# A nanobody on the helices of a Sel1 repeat protein

The surface this nanobody covers is a largely helical face of a Sel1 repeat protein from Enterobacteriaceae, where hydrophobic side chains lie among arginines and acidic residues.

Target sequence: MKYLFLFLLVFTSGAAVATEPGSQYQQQAEAGDRRAQYYLADTWVSSGDYQKAEYWAQKAAAQGDGDALALLAQLKIRNPQQADYPQARQLAEKAVEAGSKSGEIVLARVLVNRQAGATDVAHAITLLQDAARDSESDAAVDAQMLLGLIYASGVHGPEDDVKASEYFKGSSSLSRTAMPNTGPG

Starting nanobody: EVQLVESGGGLVQPGGSLTLSCAASGFDFRRYIPAWYRQAPGKKRELVAGIISPSFANYADSVKGRFTISRDNAKNSVYLQMNSLRAEDTAVYYCAAIDIFMYDMGEPFYWGQGTLVTVSS

Modelled complex:
Amino acid sequence: MKYLFLFLLVFTSGAAVATEPGSQYQQQAEAGDRRAQYYLADTWVSSGDYQKAEYWAQKAAAQGDGDALALLAQLKIRNPQQADYPQARQLAEKAVEAGSKSGEIVLARVLVNRQAGATDVAHAITLLQDAARDSESDAAVDAQMLLGLIYASGVHGPEDDVKASEYFKGSSSLSRTAMPNTGPG
Amino acid sequence: EVQLVESGGGLVQPGGSLTLSCAASGFDFRRYIPAWYRQAPGKKRELVAGIISPSFANYADSVKGRFTISRDNAKNSVYLQMNSLRAEDTAVYYCAAIDIFMYDMGEPFYWGQGTLVTVSS
């Protein structure tokens, strides 16, 4: 989730009506609408309530929602000390099979993680490049960001500052990519 | 077990210099963005500097030109060279590591215990 989006949510809260995260999706989600369940889950991720996010994502995923499968995979690895990489991989693979570009991003994150076993950085780059080509998806911004980080950090091989800069320009926030100003305090 | 261990803090006169060091262990160091944060008494913790590579380092405006961050992947270490120190640089300095591929999730930070830097006459 982008920090600018989170700041806009905080600044737009003028009346008490705007304080309930995802309220526009709640009735549809309770009625079983798969996409509303996913959007409600995504809103709870942005609000930092990961238990509510998981609850609604599980309902959407049970209905085959690829983006909800990707969100569940992401939740399995968000805390490095409690990560379940085997389950995250299975969920991310199912998300990709369901056509989710967010699934490609989560699968790429797993493929570069040594705790999940042998790494496959070349496969991760291929997934991220595919996600980056869909310019109409939020996943494209994240994919370009992660590609920039791969090339800047040298995880793939020798550092390539030119490629890293090009990918960072494709992302909407070069300042966020270099130094997130969000420390836990 | 993940560990970040800071050293190099202490008392220094205005205009003086210190080098802070942070040794990392228990994780794949190249996969993280090392950073220095500081917290002065009564203030919120703020980012001081962070580094992906020599070409991609960032600094708080208040320290640009005076502080230099560097990393040594072979030693799993990050350094903060602090020159031209001022009284307002007095703070507890924290080493942090941000998971490069999880930077957007809000929890993938590791923190050191902090080292005190006091700048006073």

Numbering is sequential along each chain and follows no antibody scheme. All structures are modeled, and the effects on binding are computed estimates, untested by experiment.

Of the nanobody's three binding loops, CDR1 initially pairs Asp28 with the target's Arg114, CDR2 rests Phe56 against the target's Ala152 and Phe168, and CDR3 sets Phe101 on the target's Val112, Ile150 and Val155. Each trial mutates the best nanobody so far, called the reference.

## CDR2 and CDR3 against the helices

Trial 1 puts alanine in place of Ser55 and proline in place of Tyr103. One would expect binding about as tight as that of the reference, which stays. The pose shifts, Ala55 touches the target's Asp161 without serine's hydrogen bond, and Pro103 keeps the target's Leu149 but loses Met145 and Leu146. The contacts do not explain why these losses are tolerated.

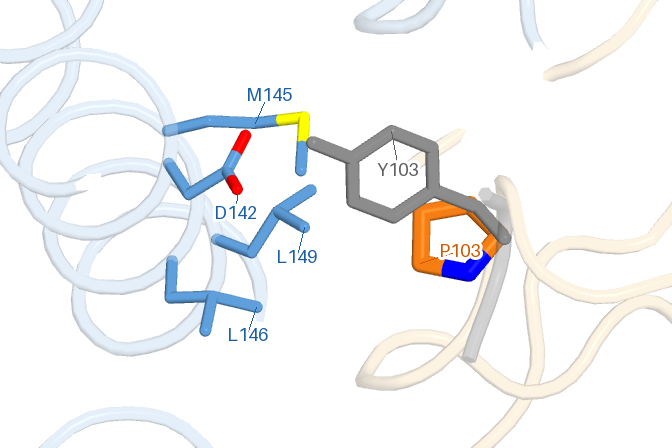
Proline (new, orange) in place of Tyr103 (old, gray), with the target's Met145, Leu146 and Leu149 in blue. The close-ups each come from a single predicted structure, whose polar contacts are dashed; some don't hold up in repeat predictions, and the text doesn't count them.

Trial 2 puts leucine in place of Ile52 and glutamine in place of Phe109. The predicted effect is neutral, and neither is kept. In a shifted pose, Leu52 trades the target's Leu149 for Ser153 and Pro180, while position 109, previously free, meets the target's Pro80. The exchanges apparently balance.

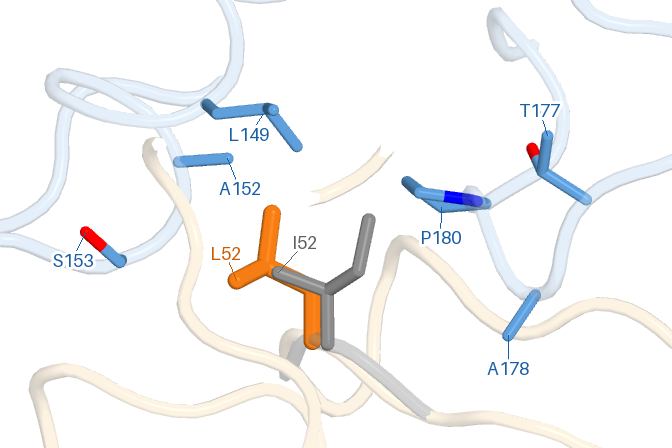
Leucine in place of Ile52, with the target's Leu149, Ala152, Ser153 and Pro180.

Trial 3 combines threonine in place of Ala57, proline in place of Tyr103 and glutamine in place of Phe109. This seems not to matter for modeled binding, and the reference stands. The pose moves, and Thr57 gains a backbone hydrogen bond to the target's Asn181. Pro103 gives up the tyrosine's hydrophobic contacts, and Gln109 finds no lasting partner.

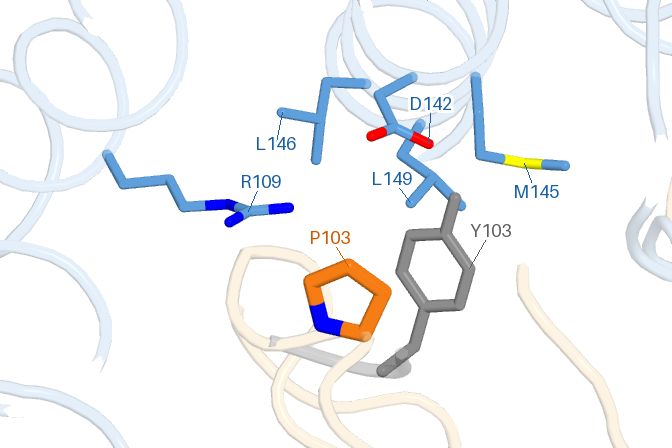
Proline in place of Tyr103, with the target's Arg109, Met145, Leu146 and Leu149.

Trial 4 puts histidine in place of Phe56 and tryptophan in place of Pro108. This reads as a predicted gain and becomes the reference. Where proline had no steady contact, Trp108 lies against the target's Pro80, Tyr85 and Asn113 and hydrogen-bonds to the backbone of Ile77 and Arg78. In the shifted pose, His56 exchanges the target's Ala152 and Ala164 for a hydrogen bond to Ser165. The broad indole ring is a plausible source of the gain, but neither mutation is tested alone.

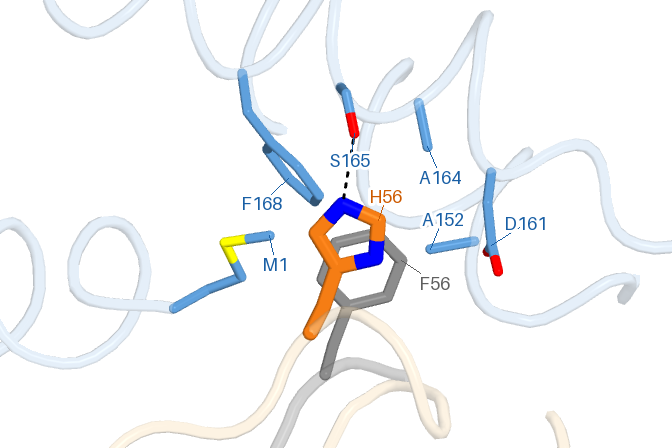
Histidine in place of Phe56, with the target's Asp161, Ser165 and Phe168.

## Around the target's Arg78

Trial 5 puts serine in place of Met105 and aspartate in place of Glu107. Weaker binding is expected, so both are dropped. Ser105 loses methionine's contact with the target's Gln74, while Asp107 preserves the salt bridge to the target's Arg78. Keeping the charge pair may not make up for shorter side chains.

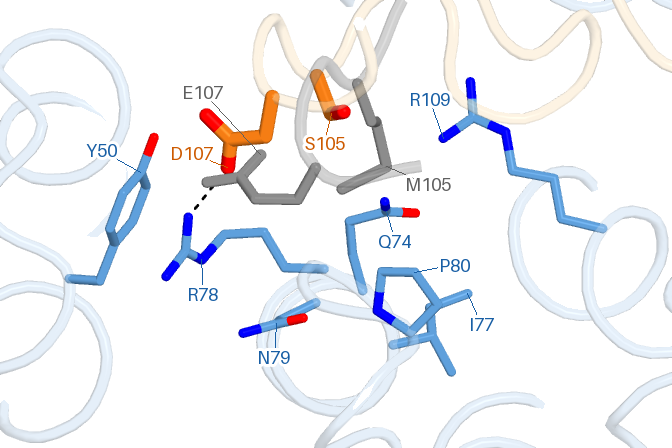
Serine in place of Met105 and aspartate in place of Glu107, with the target's Gln74 and Arg78.

Trial 6 pairs lysine in place of Arg31 with aspartate in place of Glu107. The computed effect is unfavorable, and the reference stays. Lys31 lacks arginine's hydrogen bond to the backbone of the target's Val112, and this time Asp107 loses the salt bridge. Both mutations conserve charge, suggesting that reach and geometry also count.

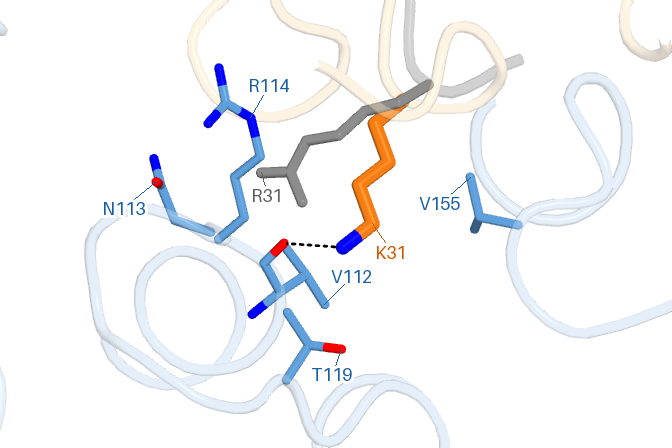
Lysine in place of Arg31, with the target's Val112, Arg114 and Val155.

Trial 7 puts glutamine in place of Met102, tryptophan in place of Asp104 and leucine in place of Glu107. The set seems to hurt predicted binding greatly and is discarded. Gln102 bonds to the backbone of the target's Ile77, and Trp104 covers the target's Arg109, Asp142 and Leu146. However, the pose shifts and the salt bridges to the target's Arg109 and Arg78 vanish, which probably outweighs the new contacts.

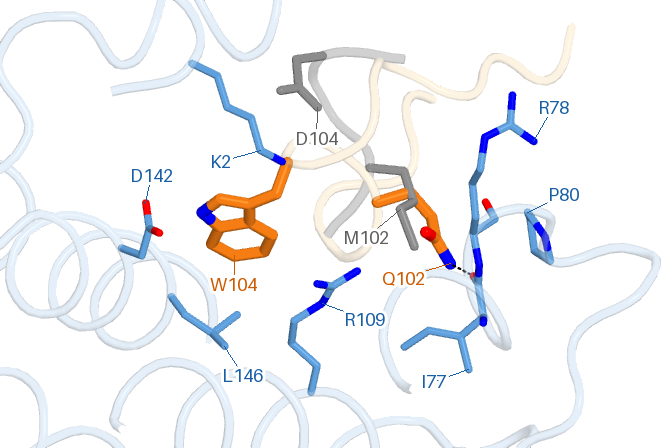
Tryptophan in place of Asp104 and glutamine in place of Met102, with the old binder overlaid on the new pose near the target's Ile77, Arg109 and Asp142.

## Beside the target's Asp161 and Leu174

Trial 8 puts alanine in place of Ser55 and threonine in place of Ala57. This counts as a modeled gain and becomes the reference. Ala55 again forgoes the hydrogen bond to the target's Asp161, and Thr57 has no steady partner. The benefit may be indirect, since the nanobody's Tyr37, Ile52 and His56 now touch the target's Thr182, Ser153 and Ala152, respectively.

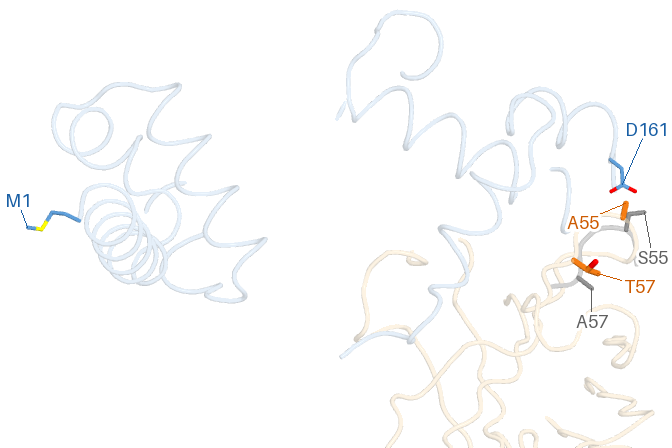
Alanine in place of Ser55 and threonine in place of Ala57, with the target's Asp161.

Trial 9 puts lysine in place of Ile33 and glutamine in place of Phe109. One would expect this variant to bind more weakly, and it is set aside. Lys33 trades contact with the target's Met179 for a hydrogen bond to the Ala178 backbone. As the pose shifts, Gln109 leaves the target's Pro180 and Pro184 for Pro80. Aromatic rings stack well on proline, and Phe109 lacked these partners in the starting design, which may explain why glutamine was tolerated earlier.

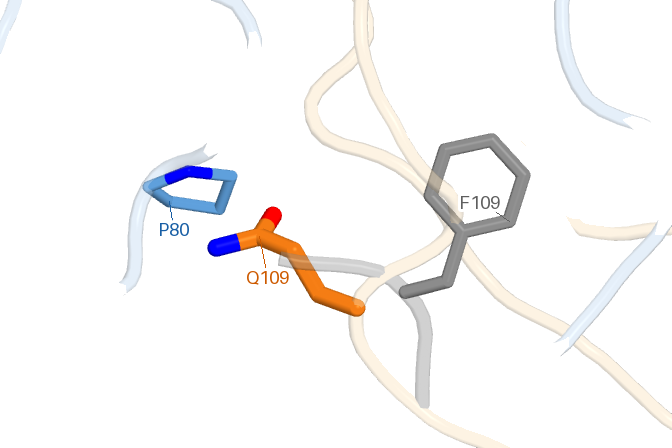
Glutamine in place of Phe109, with the old binder overlaid on the new pose near the target's Pro80.

Trial 10 puts lysine in place of Ile33, phenylalanine in place of His56 and leucine in place of Ile100. The predicted effect is favorable, and all three enter the reference. Lys33 now hydrogen-bonds to the target's Thr177 and Leu174 backbone. The restored Phe56 keeps histidine's partners and adds the target's Ala164 and Leu174, nonpolar neighbors that suit a phenyl ring. Leu100 loses the target's Val155 and only grazes the surface. The credit cannot be divided among them.

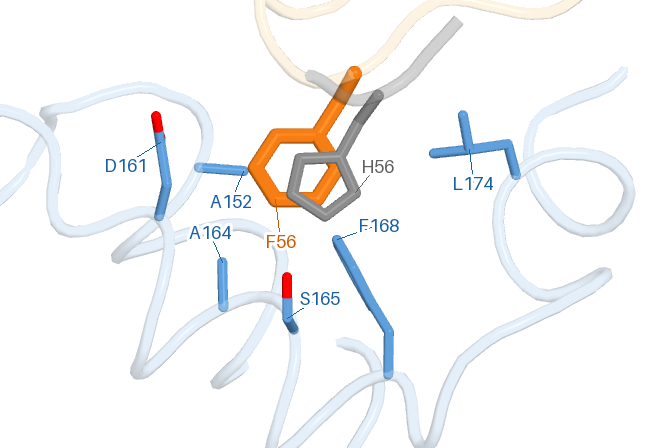
Phenylalanine in place of His56, with the target's Ala152, Ala164, Phe168 and Leu174.

Trial 11 puts phenylalanine in place of Ile52 and alanine in place of Thr57. Modeled binding seems to suffer severely, and neither is kept. No reliable placement of the nanobody emerges, so new contacts cannot be read. Ile52 fits against the target's Ala152, Ser153 and Leu174, where a ring may be too bulky, though the reversion at 57 could contribute.

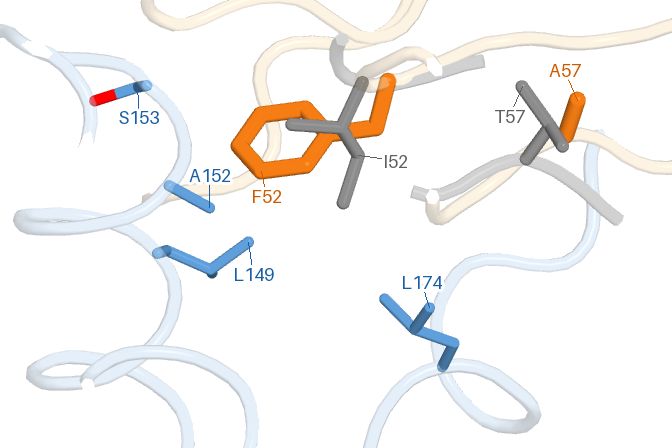
Phenylalanine in place of Ile52 and alanine in place of Thr57, with the target's Ala152, Ser153 and Leu174.

Trial 12 puts glutamate in place of Lys33, leucine in place of Ile98 and serine in place of Met102. This amounts to a large predicted loss, and the reference holds. Glu33 loses the bond to the target's Leu174, Leu98 slides from the target's Thr177 to Ala178, and little Ser102 no longer reaches the target's Ile77. The shifted pose also breaks the nanobody's Glu107 salt bridge, so the damage may extend beyond the mutated sites.

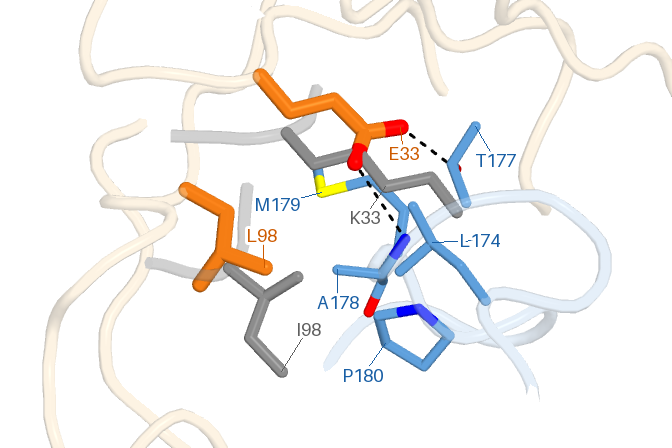
Glutamate in place of Lys33 and leucine in place of Ile98, with the target's Leu174, Thr177, Ala178 and Met179.

## The hydrophobic patch and its polar rim

Trial 13 puts serine in place of Arg31 and arginine in place of Tyr103. The variant is expected to bind less tightly and is dropped. Ser31 loses the bond to the target's Val112 backbone, as lysine did. Arg103 bonds to the backbone of the target's Arg176 but leaves Leu149. Since proline was tolerated at 103 in the starting design, position 31 is a likely contributor, though it is not isolated.

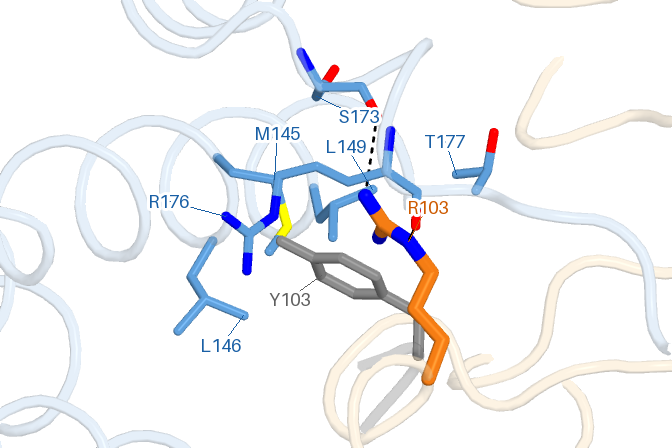
Arginine in place of Tyr103, with the target's Met145, Leu149, Arg176 and Thr177.

Trial 14 puts asparagine in place of Arg31, valine in place of Leu100 and glutamine in place of Asp104. The computed effect is strongly unfavorable, and none is kept. Val100 settles on the target's Leu149, but Asn31 misses the bond to the target's Val112, and Gln104 offers the target's Arg109 a neutral hydrogen bond instead of a salt bridge. Weakened polar anchoring is a plausible cause.

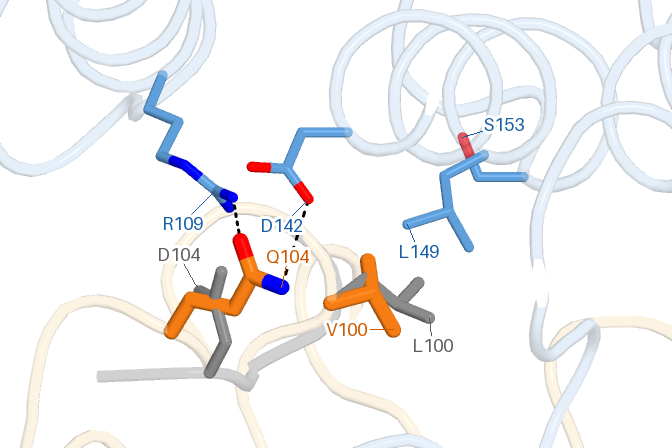
Glutamine in place of Asp104 and valine in place of Leu100, with the target's Arg109, Asp142 and Leu149.

Trial 15 puts leucine in place of Ile98 and lysine in place of Glu107. The pair appears to hurt predicted binding and is not retained. Leu98 keeps isoleucine's partners, whereas Lys107 abandons the target's Arg78 for the Ala178 backbone. A positive side chain cannot replace the acid in that salt bridge, which probably contributes to the loss.

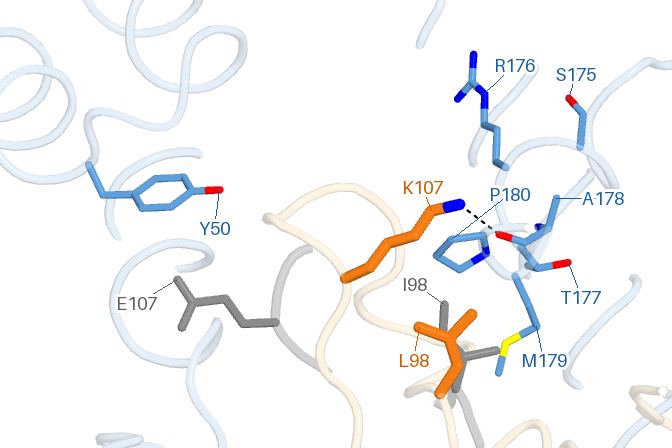
Lysine in place of Glu107 and leucine in place of Ile98, with the target's Thr177, Ala178 and Met179.

Trial 16 puts tyrosine in place of Leu100 and phenylalanine in place of Tyr110. This reads as a large modeled loss, and the reference stays. Tyr100 lies more fully on the target's Leu149 and Ser153, while position 110 remains marginal. The larger ring may crowd its neighbors, as the nanobody's Phe101 loses the target's Leu149 and the nanobody's Arg30 loses its hydrogen bond to the target's Gly154 backbone.

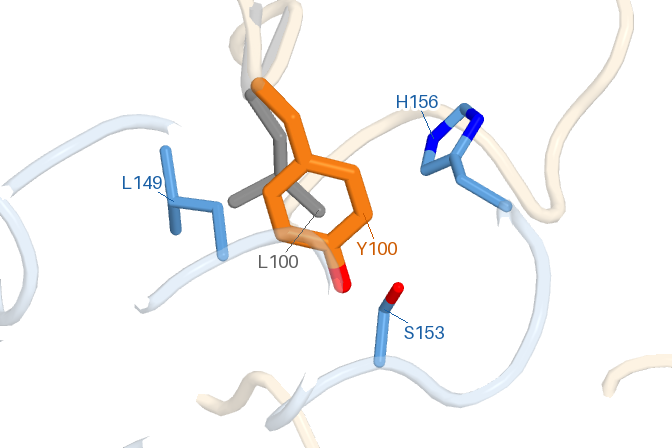
Tyrosine in place of Leu100, with the target's Leu149, Ser153 and His156.

Trial 17 puts aspartate in place of Arg30 and leucine in place of Ile52. One would expect far weaker binding, and both are discarded. Asp30 swaps the bond to the target's Gly154 for a salt bridge with Arg114, and Leu52 exchanges the target's Ser153 and Leu174 for Leu149. Leucine was tolerated in trial 2, so suspicion falls on the charge reversal, although the surroundings of position 52 have since changed.

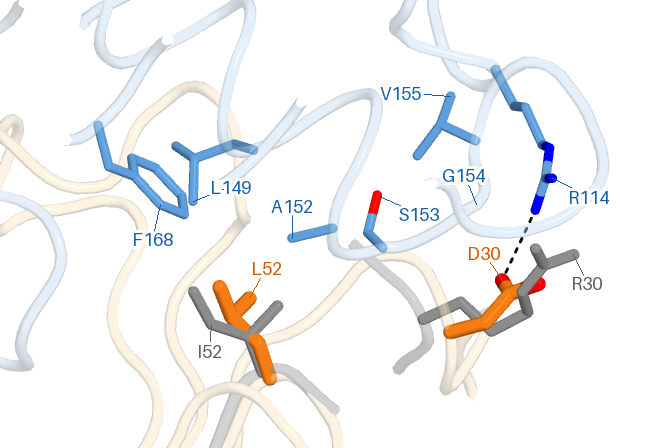
Leucine in place of Ile52 and aspartate in place of Arg30, with the target's Arg114, Leu149, Ala152 and Gly154.

## The whole interface

The best design is that of trial 10, predicted to bind far better than the start. It carries Lys33, Ala55, Thr57, Leu100 and Trp108, with the original Phe56 restored.

Final nanobody: EVQLVESGGGLVQPGGSLTLSCAASGFDFRRYKPAWYRQAPGKKRELVAGIISPAFTNYADSVKGRFTISRDNAKNSVYLQMNSLRAEDTAVYYCAAIDLFMYDMGEWFYWGQGTLVTVSS

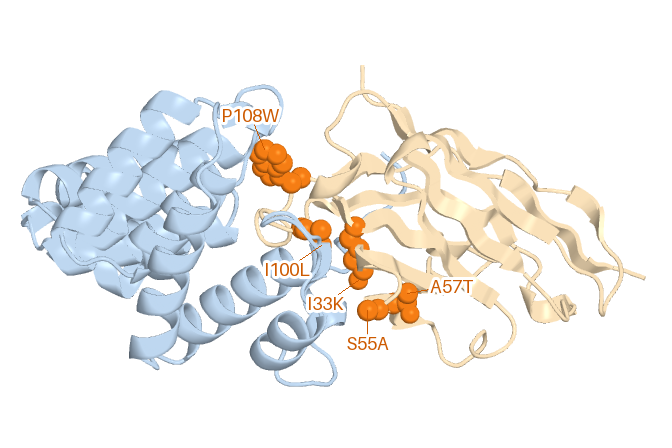
The final complex, with the target pale blue, the nanobody pale orange and side chains that differ from the start as orange spheres.

The predictions favor a binder with aromatic side chains spread across this face: Phe56 beside the target's Phe168, Trp108 on the target's Pro80 and Tyr85, Phe109 on the target's Met179 and Pro180, and the never-mutated Phe101 in the hydrophobic patch. They also favor methionines at 102 and 105 near the target's Ile77, and acids at 104 and 107 facing the target's Arg109 and Arg78. In the best design, the long basic side chains of Arg30, Arg31 and Lys33 reach the target's backbone, while a small alanine suffices at 55.

Because the mutations come in groups, each preference is an inference. On that footing, the predictions argue against removing those acids, shortening the CDR1 arginines or placing rings at 52 and 100. They rarely reward a new contact that comes at the cost of an established salt bridge or backbone hydrogen bond.